Mutating an antibody Fv against a DsrE family protein

A protein surface that mixes lysines, acidic residues and exposed hydrophobic side chains poses an awkward chemical problem. A binder has to replace the water it strips from each charged group with a suitable partner, while also fitting the nonpolar shapes in between. The site studied here, on a DsrE family protein from a Micrarchaeota archaeon, was such a surface.

Target sequence: MAKMTVVIGSNEPEKAWNAFRFANLALEKKDSVTVFLMNSGVECLVDTGKFNVKTLSEKFESGGGKVLVCGTCIKSRNMDKVCDISNMETFYNLLMESDKPVYF

Starting Fv: VH: QVQLVQSGAEVKKPGSSVKVSCKASGGNFNEYAVSWVRQAPGQGLEWMGGILPIDGTTNYAQKFQGRVTITADESTSTAYMELSSLRSEDTAVYYCARALDFGSAMDFWGQGTLVTVSS VL: DIQMTQSPSSLSASVGDRVTITCRASQSILYRLNWYQQKPGKAPKLLIYAANFLQSGVPSRFSGSGSGTDFTLTISSLQPEDFATYYCQQYYTSSLTFGQGTKVEIK

Backbone model:
């Protein structure tokens, strides 16, 4: 049973879609999973055609997964809050405690 | 090292207002929300509201809507909470605390400010 | 508002005991729950955030568990310095609420 961090760094729908598909699978494996959104990845929580990223993220949270977003990245884009606000210090600590960091 | 230092104790009459200050040091003031939580003698914790200093966005508990005003001054790294139309049941210790968002993990707290409302 | 109900309201235990405190939300809050410790005359101190993340500097004898509506704070081996009141707090909605507190007394 591992602590897993899934980082989404781009707004490409298919990348984010597969990131959440993988994150949901890790929850089914009983891993502790946190998804961290940064860069343009902060924009990814929308459904775009078959890439139902928002729907998968809601399933992920209902399954006990945590989704955090870089606050500076949100502010620099003048975006509304999309999930729990986080920062670089939290990101550093999350990664240092993680068994399996994965980047999409 | 993050530190929140609050203004000193106050004694107020019913019907008046109180303004408590919370000066932050040891961190980036604009990176965090500041929340206000009070505790009446012998009672539990009650969230009143908070502010994001970067843009001034505020959020207030419904119980205090219309009586509480929370502000921030970035240049002095200080947040303020003003409670108006004071009543005896407003006697409490008032805490400020910081968090990444309104009331998420409040990881650093001020020392508390006792406000006593008596005639 | 989401009501947070803690159980028990108070307890007495011996040093070395395993202590559990529960917190029940009136609706699902997913994982969005924090635990705080407060000693008399002091400000609250964050112990656990997001249901089960241990805050930096908090002893590993403290742990959190649960999701949805039912949450537990566990102290695996109670120490004399753990005499305090413990509060849960939800942040699922923007209208934050605390549990009423659980006072832990050392026998």

All structures and outcomes below came from computational predictions judged at the binding interface, and none was measured. Numbering runs sequentially along each chain rather than by an antibody scheme. Binder residues carry the label VH or VL, and unlabelled residues belong to the target.

In the starting model, VL Tyr31 lay against Glu61, Gly65 and Lys66, VL Arg32 formed salt bridges with Glu61 and Asp84, and VL Ala50 and VL Phe53 touched Lys66. VH Asn30 and VH Ile54 met Lys75, while VH Glu31, VH Tyr32 and VH Leu100 gathered around Asn87, and VH Asp101 paired with Lys81. This design was the first baseline, meaning the best design so far, on which each variant was built and against which it was judged.

1. The predicted grip of the VL Asn52Asp and VL Phe53Met variant on the target tightened. In CDR-L2, the asparagine had only grazed Lys66, whereas the aspartate formed a salt bridge with it. The flexible methionine kept the phenylalanine's contact with Lys66 and also reached Leu94. Charge pairing, added hydrophobic contact or both could explain the gain. Both mutations were carried forward into the baseline.

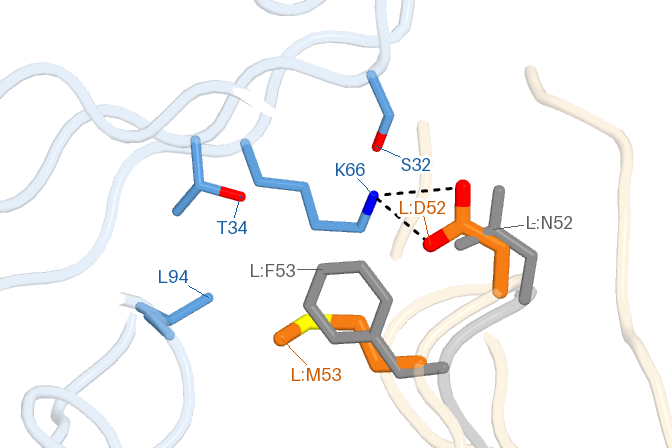
VL Asn52Asp and VL Phe53Met are shown near target Lys66 and Leu94, with old side chains gray, new ones orange and target residues blue. The close-ups each come from a single predicted structure, whose polar contacts are dashed; a bond that most other predictions lack is treated as absent in the text.

2. Following VL Tyr31Gly and VL Arg32His, predicted affinity fell far below the baseline's. The CDR-L1 tyrosine had packed broadly and hydrogen-bonded to Glu61, Asp84 and the backbone of Val67, while the arginine paired with the same acidic residues. The variant could not be placed reliably on the target. Glycine has no side chain and histidine is mostly neutral, so both packing and charge pairing probably suffered.

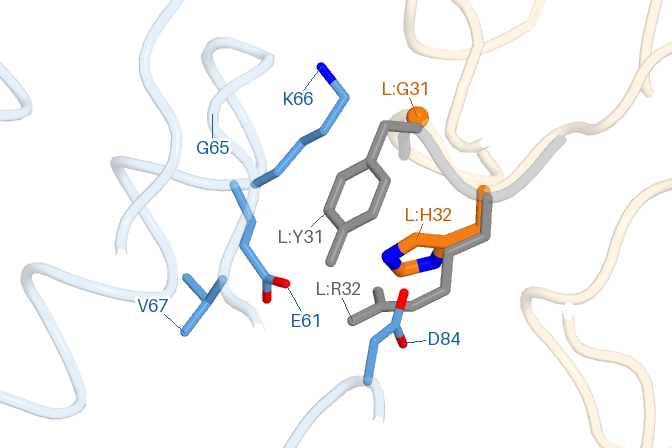
VL Tyr31Gly and VL Arg32His are overlaid on the baseline pose near target Glu61, Lys66 and Asp84.

3. For the VH Leu100His and VL Met53Tyr variant, the modelled interface bound far worse. The CDR-H3 leucine had rested on Ile85, Ser86 and Asn87, and histidine traded that packing for a hydrogen bond to Asn87. The tyrosine still touched Lys66 and Leu94 and added a hydrogen bond to Thr34. New hydrogen bonds may not have repaid the lost packing and the cost of removing water from polar groups.

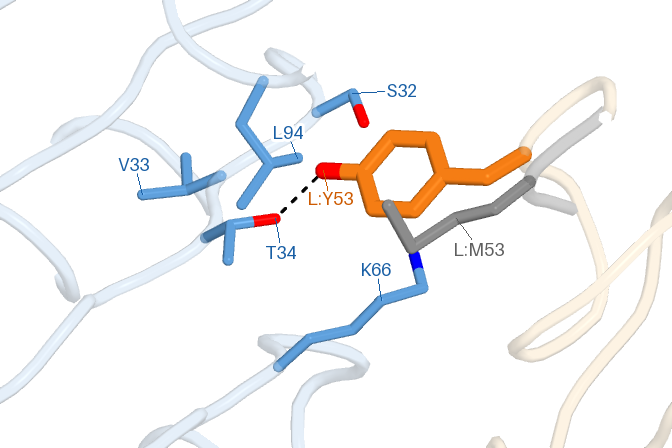
VL Met53Tyr is shown with target Thr34, Lys66 and Leu94.

4. After VL Leu30Arg and VL Ala50Asp, the Fv was expected to bind much more loosely. The leucine had leaned on Glu61 and the alanine on Lys66. Although each new charge looked complementary to its target neighbour, no dependable pose emerged. Opposite charges need room and suitable geometry to pair, which these positions may have lacked.

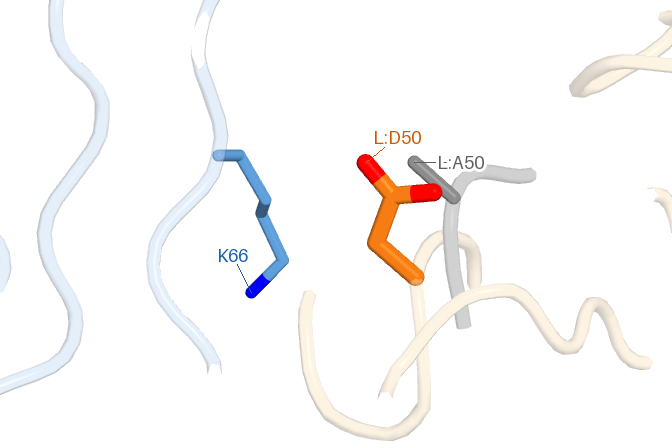
VL Ala50Asp is shown beside target Lys66.

5. VH Asn30Glu with VL Arg32His was worth a look, because it greatly impaired predicted binding. The asparagine had only brushed Lys75, and the glutamate found no lasting partner. The histidine hydrogen-bonded to Asp84 but lacked the arginine's salt bridges to Glu61 and Asp84. Losing that long, positive side chain seemed the likelier cause, although the mutations were not tested separately.

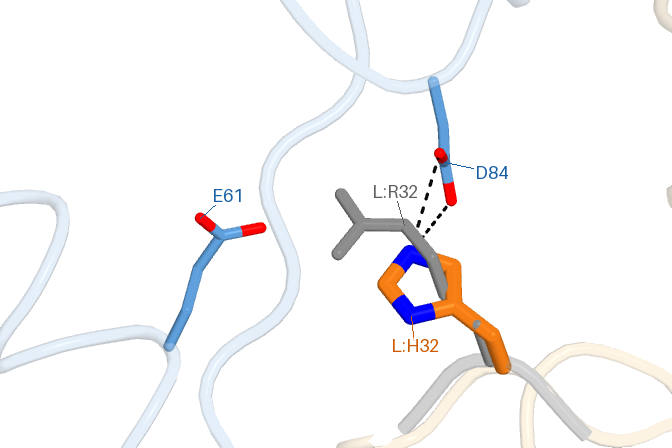
VL Arg32His is shown with target Glu61 and Asp84.

6. The VH Asp101Gln and VL Tyr31Arg form gripped the target far less tightly in the prediction. Glutamine removed the charge that had paired with Lys81, and arginine replaced the ring lying over Gly65 and Lys66. The new contacts could not be determined, but a lost salt bridge and a positive charge near Lys66 were both plausible penalties.

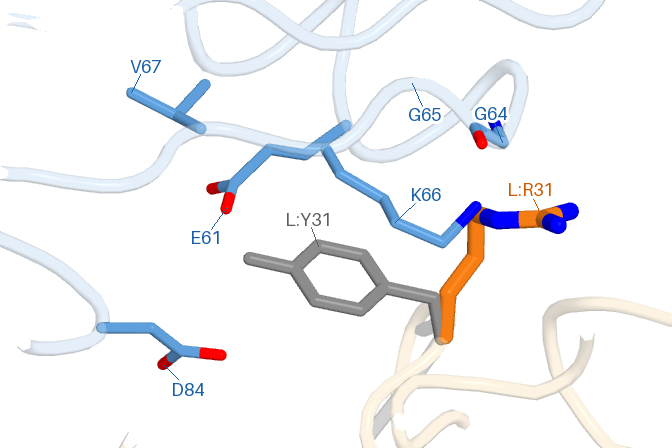
VL Tyr31Arg is overlaid on the baseline pose near target Glu61, Gly65, Lys66 and Asp84.

7. The computed grip of the VH Asp101Tyr and VL Met53Phe variant loosened. Tyrosine preserved the packing against Lys81 and Ile85 but could not form the salt bridge. Phenylalanine, the starting residue at its position, touched Lys66 without reaching Leu94. Each mutation gave up an interaction, and either loss could have mattered.

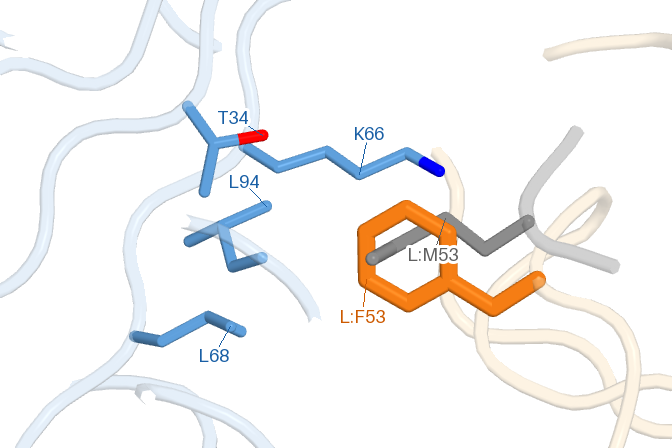
VL Met53Phe is shown with target Lys66, Leu68 and Leu94.

8. Following VL Arg32Ile and VL Ala50Gln, predicted affinity decreased sharply against the baseline, and the binding pose became uncertain. Isoleucine had no charge to offer Glu61 and Asp84, the arginine's former partners. Glutamine may also have crowded the spot where the small alanine met Lys66.

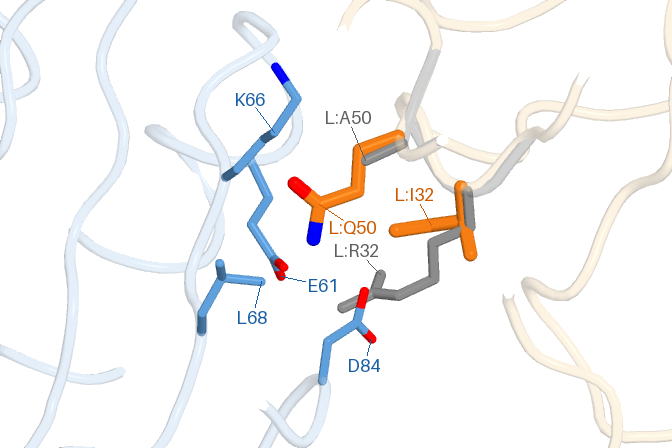
VL Arg32Ile and VL Ala50Gln are overlaid on the baseline pose near target Glu61, Lys66 and Asp84.

9. For the VH Asn30Gln and VL Tyr31Asp variant, the interface was predicted to bind far worse. No trustworthy arrangement of the complex was found. The VH mutation merely lengthened an amide that had skimmed Lys75. The VL mutation seemed more disruptive, since it removed a well-packed ring and put a negative charge where the tyrosine had bonded to Glu61 and Asp84.

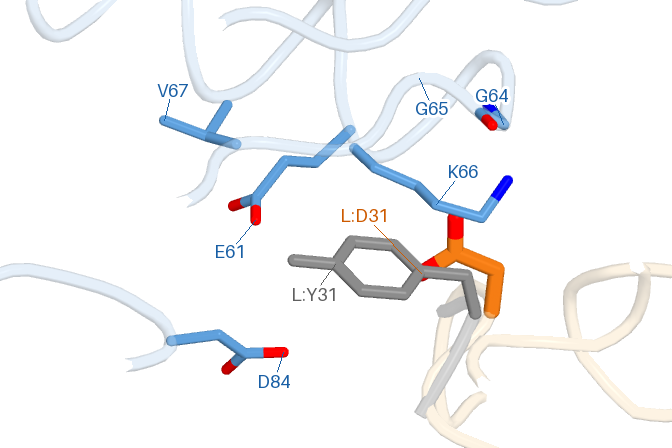
VL Tyr31Asp is overlaid on the baseline pose near target Glu61, Lys66 and Asp84.

10. After VH Asp101Gln and VL Tyr31Gln, the Fv was expected to bind far more loosely, and it had no well-defined position on the target. Glutamine can form hydrogen bonds, but it offered neither the aspartate's charge for Lys81 nor the tyrosine's flat face for Gly65 and Lys66. Polarity alone was apparently insufficient at one or both positions.

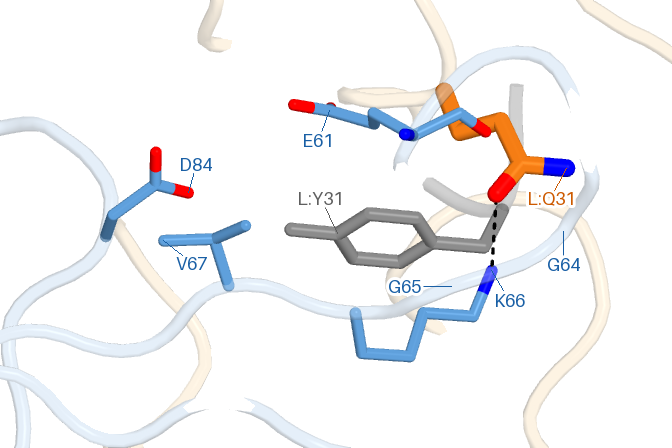
VL Tyr31Gln is shown with target Glu61, Gly65, Lys66 and Asp84.

11. VH Asp101Thr with VL Met53Tyr deserved attention because it severely weakened modelled binding. Threonine removed the charge facing Lys81, while tyrosine put a rigid ring where methionine had fitted against Lys66 and Leu94. The pose was too uncertain to interpret, but the result agreed with earlier variants that had altered either position in this baseline.

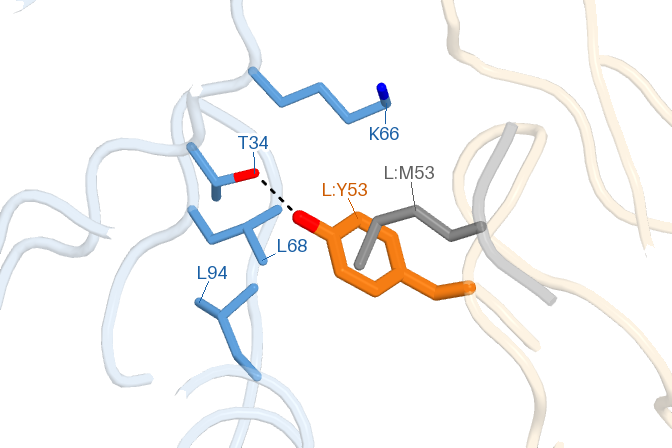
VL Met53Tyr is shown among target Thr34, Lys66, Leu68 and Leu94.

12. The VH Asp101Ile and VL Asp52Asn form was predicted to hold the target far less tightly. These aspartates had formed salt bridges with Lys81 and Lys66 respectively, and both replacements were neutral. With no reliable model of the new contacts, the simplest inference was that leaving the lysines without these partners was costly.

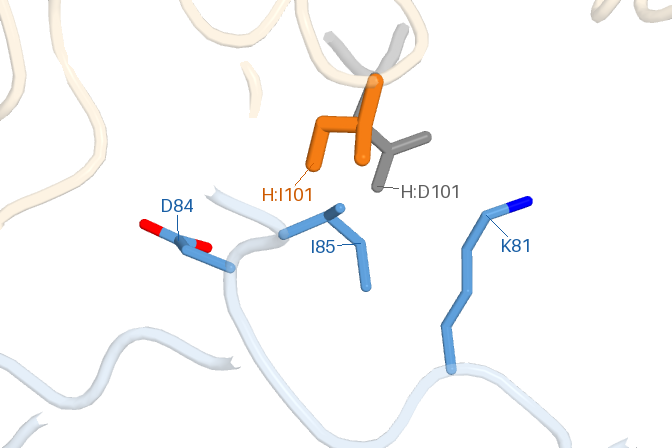
VH Asp101Ile is shown with target Lys81, Asp84 and Ile85.

13. The predicted grip of the VH Asp55Tyr and VH Leu100Pro variant tightened greatly. The CDR-H2 aspartate had made no consistent contact, whereas tyrosine settled against hydrophobic Ile74 and Ile85. Proline only skimmed Ile85, Ser86, Asn87 and Thr90, a lighter touch than the leucine's. The pose also shifted: VH Glu31 gained a backbone hydrogen bond to Asn87, and both it and VH Tyr32 now packed against that residue. Meanwhile VH Asp101 lost its packing with Lys81 and VL Arg32 its packing with Asp84, though their salt bridges survived. The tyrosine plausibly buried nonpolar surface, while proline may have constrained CDR-H3 in a way that let CDR-H1 approach. Both mutations joined the baseline.

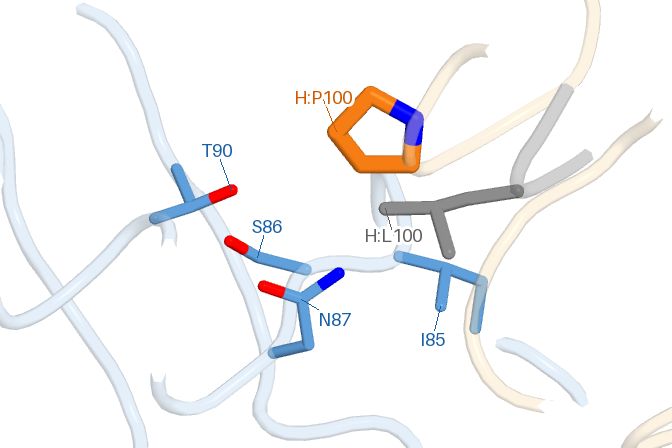
VH Leu100Pro is shown with target Ile85, Ser86, Asn87 and Thr90.

14. Following VH Ile54Lys and VH Arg98Tyr, computed affinity dropped far below that of the new baseline. The isoleucine had rested on Lys75, and the arginine had formed a salt bridge with Glu89. The variant's placement was unresolved, but repulsion from Lys75 and loss of the charge facing Glu89 were reasonable explanations.

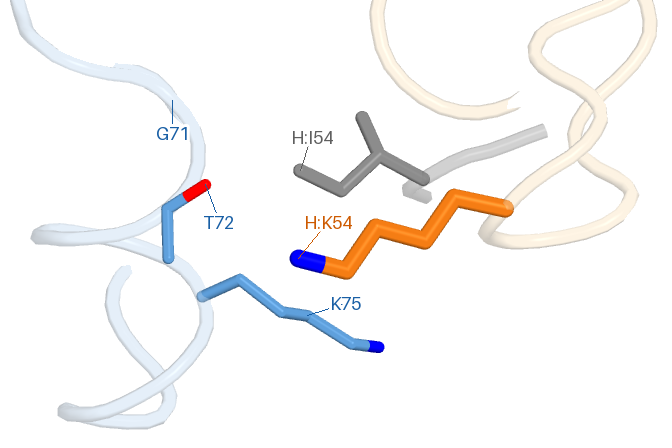
VH Ile54Lys is overlaid on the baseline pose near target Gly71, Thr72 and Lys75.

15. For the VL Arg32Ile and VL Met53Arg variant, the modelled interface bound far worse, with no credible pose. The mutations removed a positive charge beside Glu61 and Asp84 and added one where methionine had touched Lys66. Net charge was unchanged, which suggested that the location of a charge mattered more than the total.

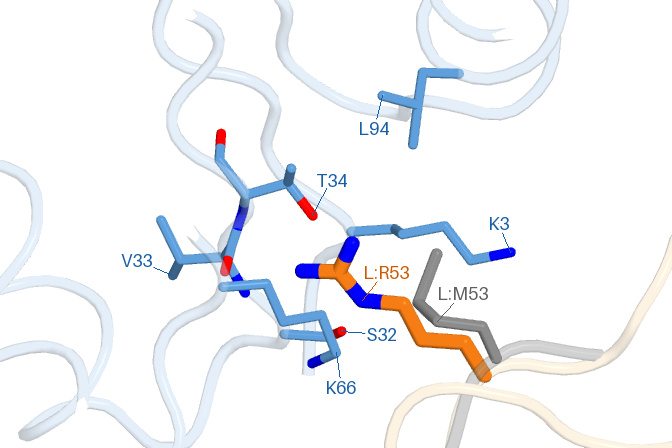
VL Met53Arg is overlaid on the baseline pose near target Lys3, Lys66 and Leu94.

16. After VH Tyr32Asn and VH Asp101Tyr, the Fv was expected to bind much more loosely. VH Tyr32 had packed against Asn87 and hydrogen-bonded to Glu89, while VH Asp101 held Lys81 and the backbone of Ile85. The new geometry was unclear, but asparagine was probably too short to substitute. Any relief of the repulsion between VH Asp101 and nearby Asp84 apparently failed to compensate.

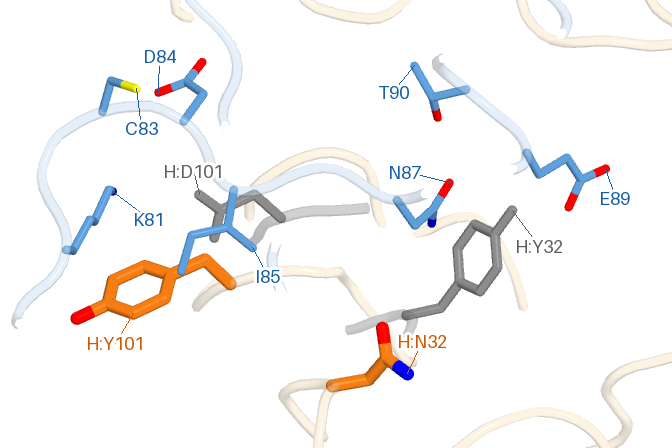
VH Tyr32Asn and VH Asp101Tyr are shown with target Lys81, Ile85, Asn87 and Glu89.

17. VH Arg98His with VH Asp101Leu merited a look because it strongly impaired predicted binding. The original CDR-H3 side chains had formed salt bridges with Glu89 and Lys81 respectively. No convincing complex was obtained, and neither a mostly neutral histidine nor a nonpolar leucine seemed able to preserve those pairings.

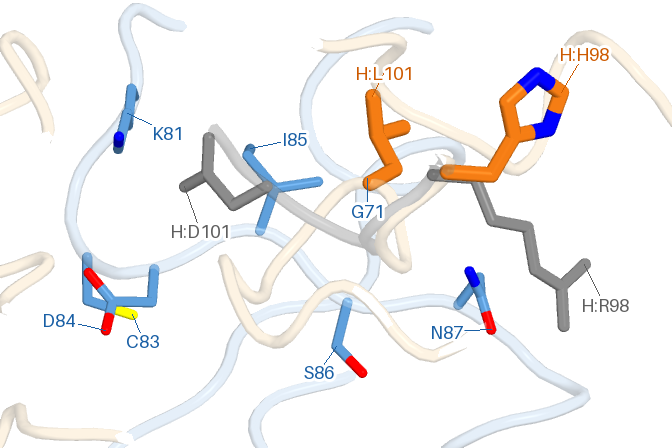
VH Arg98His and VH Asp101Leu are overlaid on the baseline pose near target Lys81, Asp84, Ile85 and Asn87.

18. The VH Asn28Ser and VH Pro100Leu form gripped the target far less tightly in the prediction. Neither residue at VH position 28 made stable contact. The restored leucine packed against Ser86 and Asn87, and VL Tyr31 regained packing with Glu61. However, VH Glu31 and VH Tyr32 lost their packing against Asn87, and the backbone hydrogen bond from VH Glu31 disappeared. This supported an indirect role for proline in seating CDR-H1, although an effect of the serine could not be excluded.

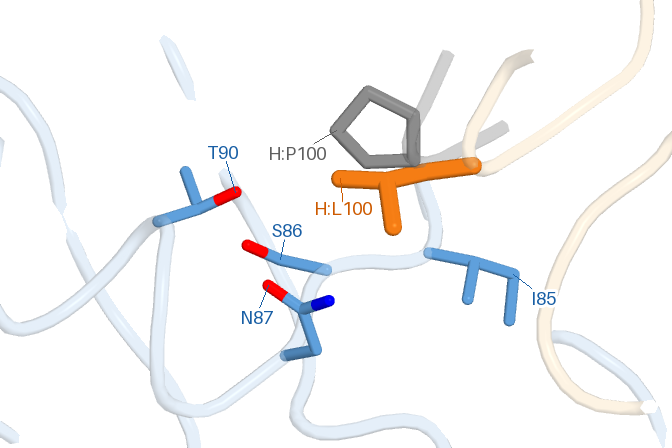
VH Pro100Leu is shown with target Ile85, Ser86, Asn87 and Thr90.

The best design overall was variant 13, which carried VL Asn52Asp, VL Phe53Met, VH Asp55Tyr and VH Leu100Pro. It was predicted to bind far better than the starting Fv, and its interface was modelled with confidence.

Final Fv: VH: QVQLVQSGAEVKKPGSSVKVSCKASGGNFNEYAVSWVRQAPGQGLEWMGGILPIYGTTNYAQKFQGRVTITADESTSTAYMELSSLRSEDTAVYYCARAPDFGSAMDFWGQGTLVTVSS VL: DIQMTQSPSSLSASVGDRVTITCRASQSILYRLNWYQQKPGKAPKLLIYAADMLQSGVPSRFSGSGSGTDFTLTISSLQPEDFATYYCQQYYTSSLTFGQGTKVEIK

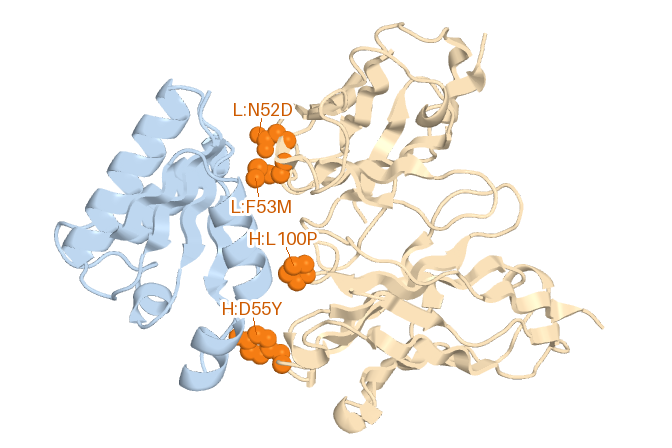
The whole final complex is shown with the target pale blue, the binder pale orange and the side chains that differ from the start as orange spheres.

For this target, the predictions favored charges matched position by position: VL Arg32 for Glu61 and Asp84, VL Asp52 for Lys66, VH Arg98 for Glu89, and VH Asp101 for Lys81. They also favored aromatic side chains able to both pack and hydrogen-bond, with VL Tyr31 lying over Gly65 and Lys66 while bonding to Asp84, and VH Tyr32 lying against Asn87 while bonding to Glu89.

Around these, the preferred design placed small VL Ala50 and flexible VL Met53 against Lys66, nonpolar VH Ile54 against Lys75, and the ring of VH Tyr55 over Ile74 and Ile85. Compact VH Pro100 appeared to help VH Glu31 and VH Tyr32 close in on Asn87. Because every mutation came in a pair, each single-position preference remained an inference. The predictions argued against neutralizing salt-bridge partners, replacing the contacting tyrosines, placing new charges beside like charges on the target, enlarging VL Ala50, and trading established packing for an extra hydrogen bond.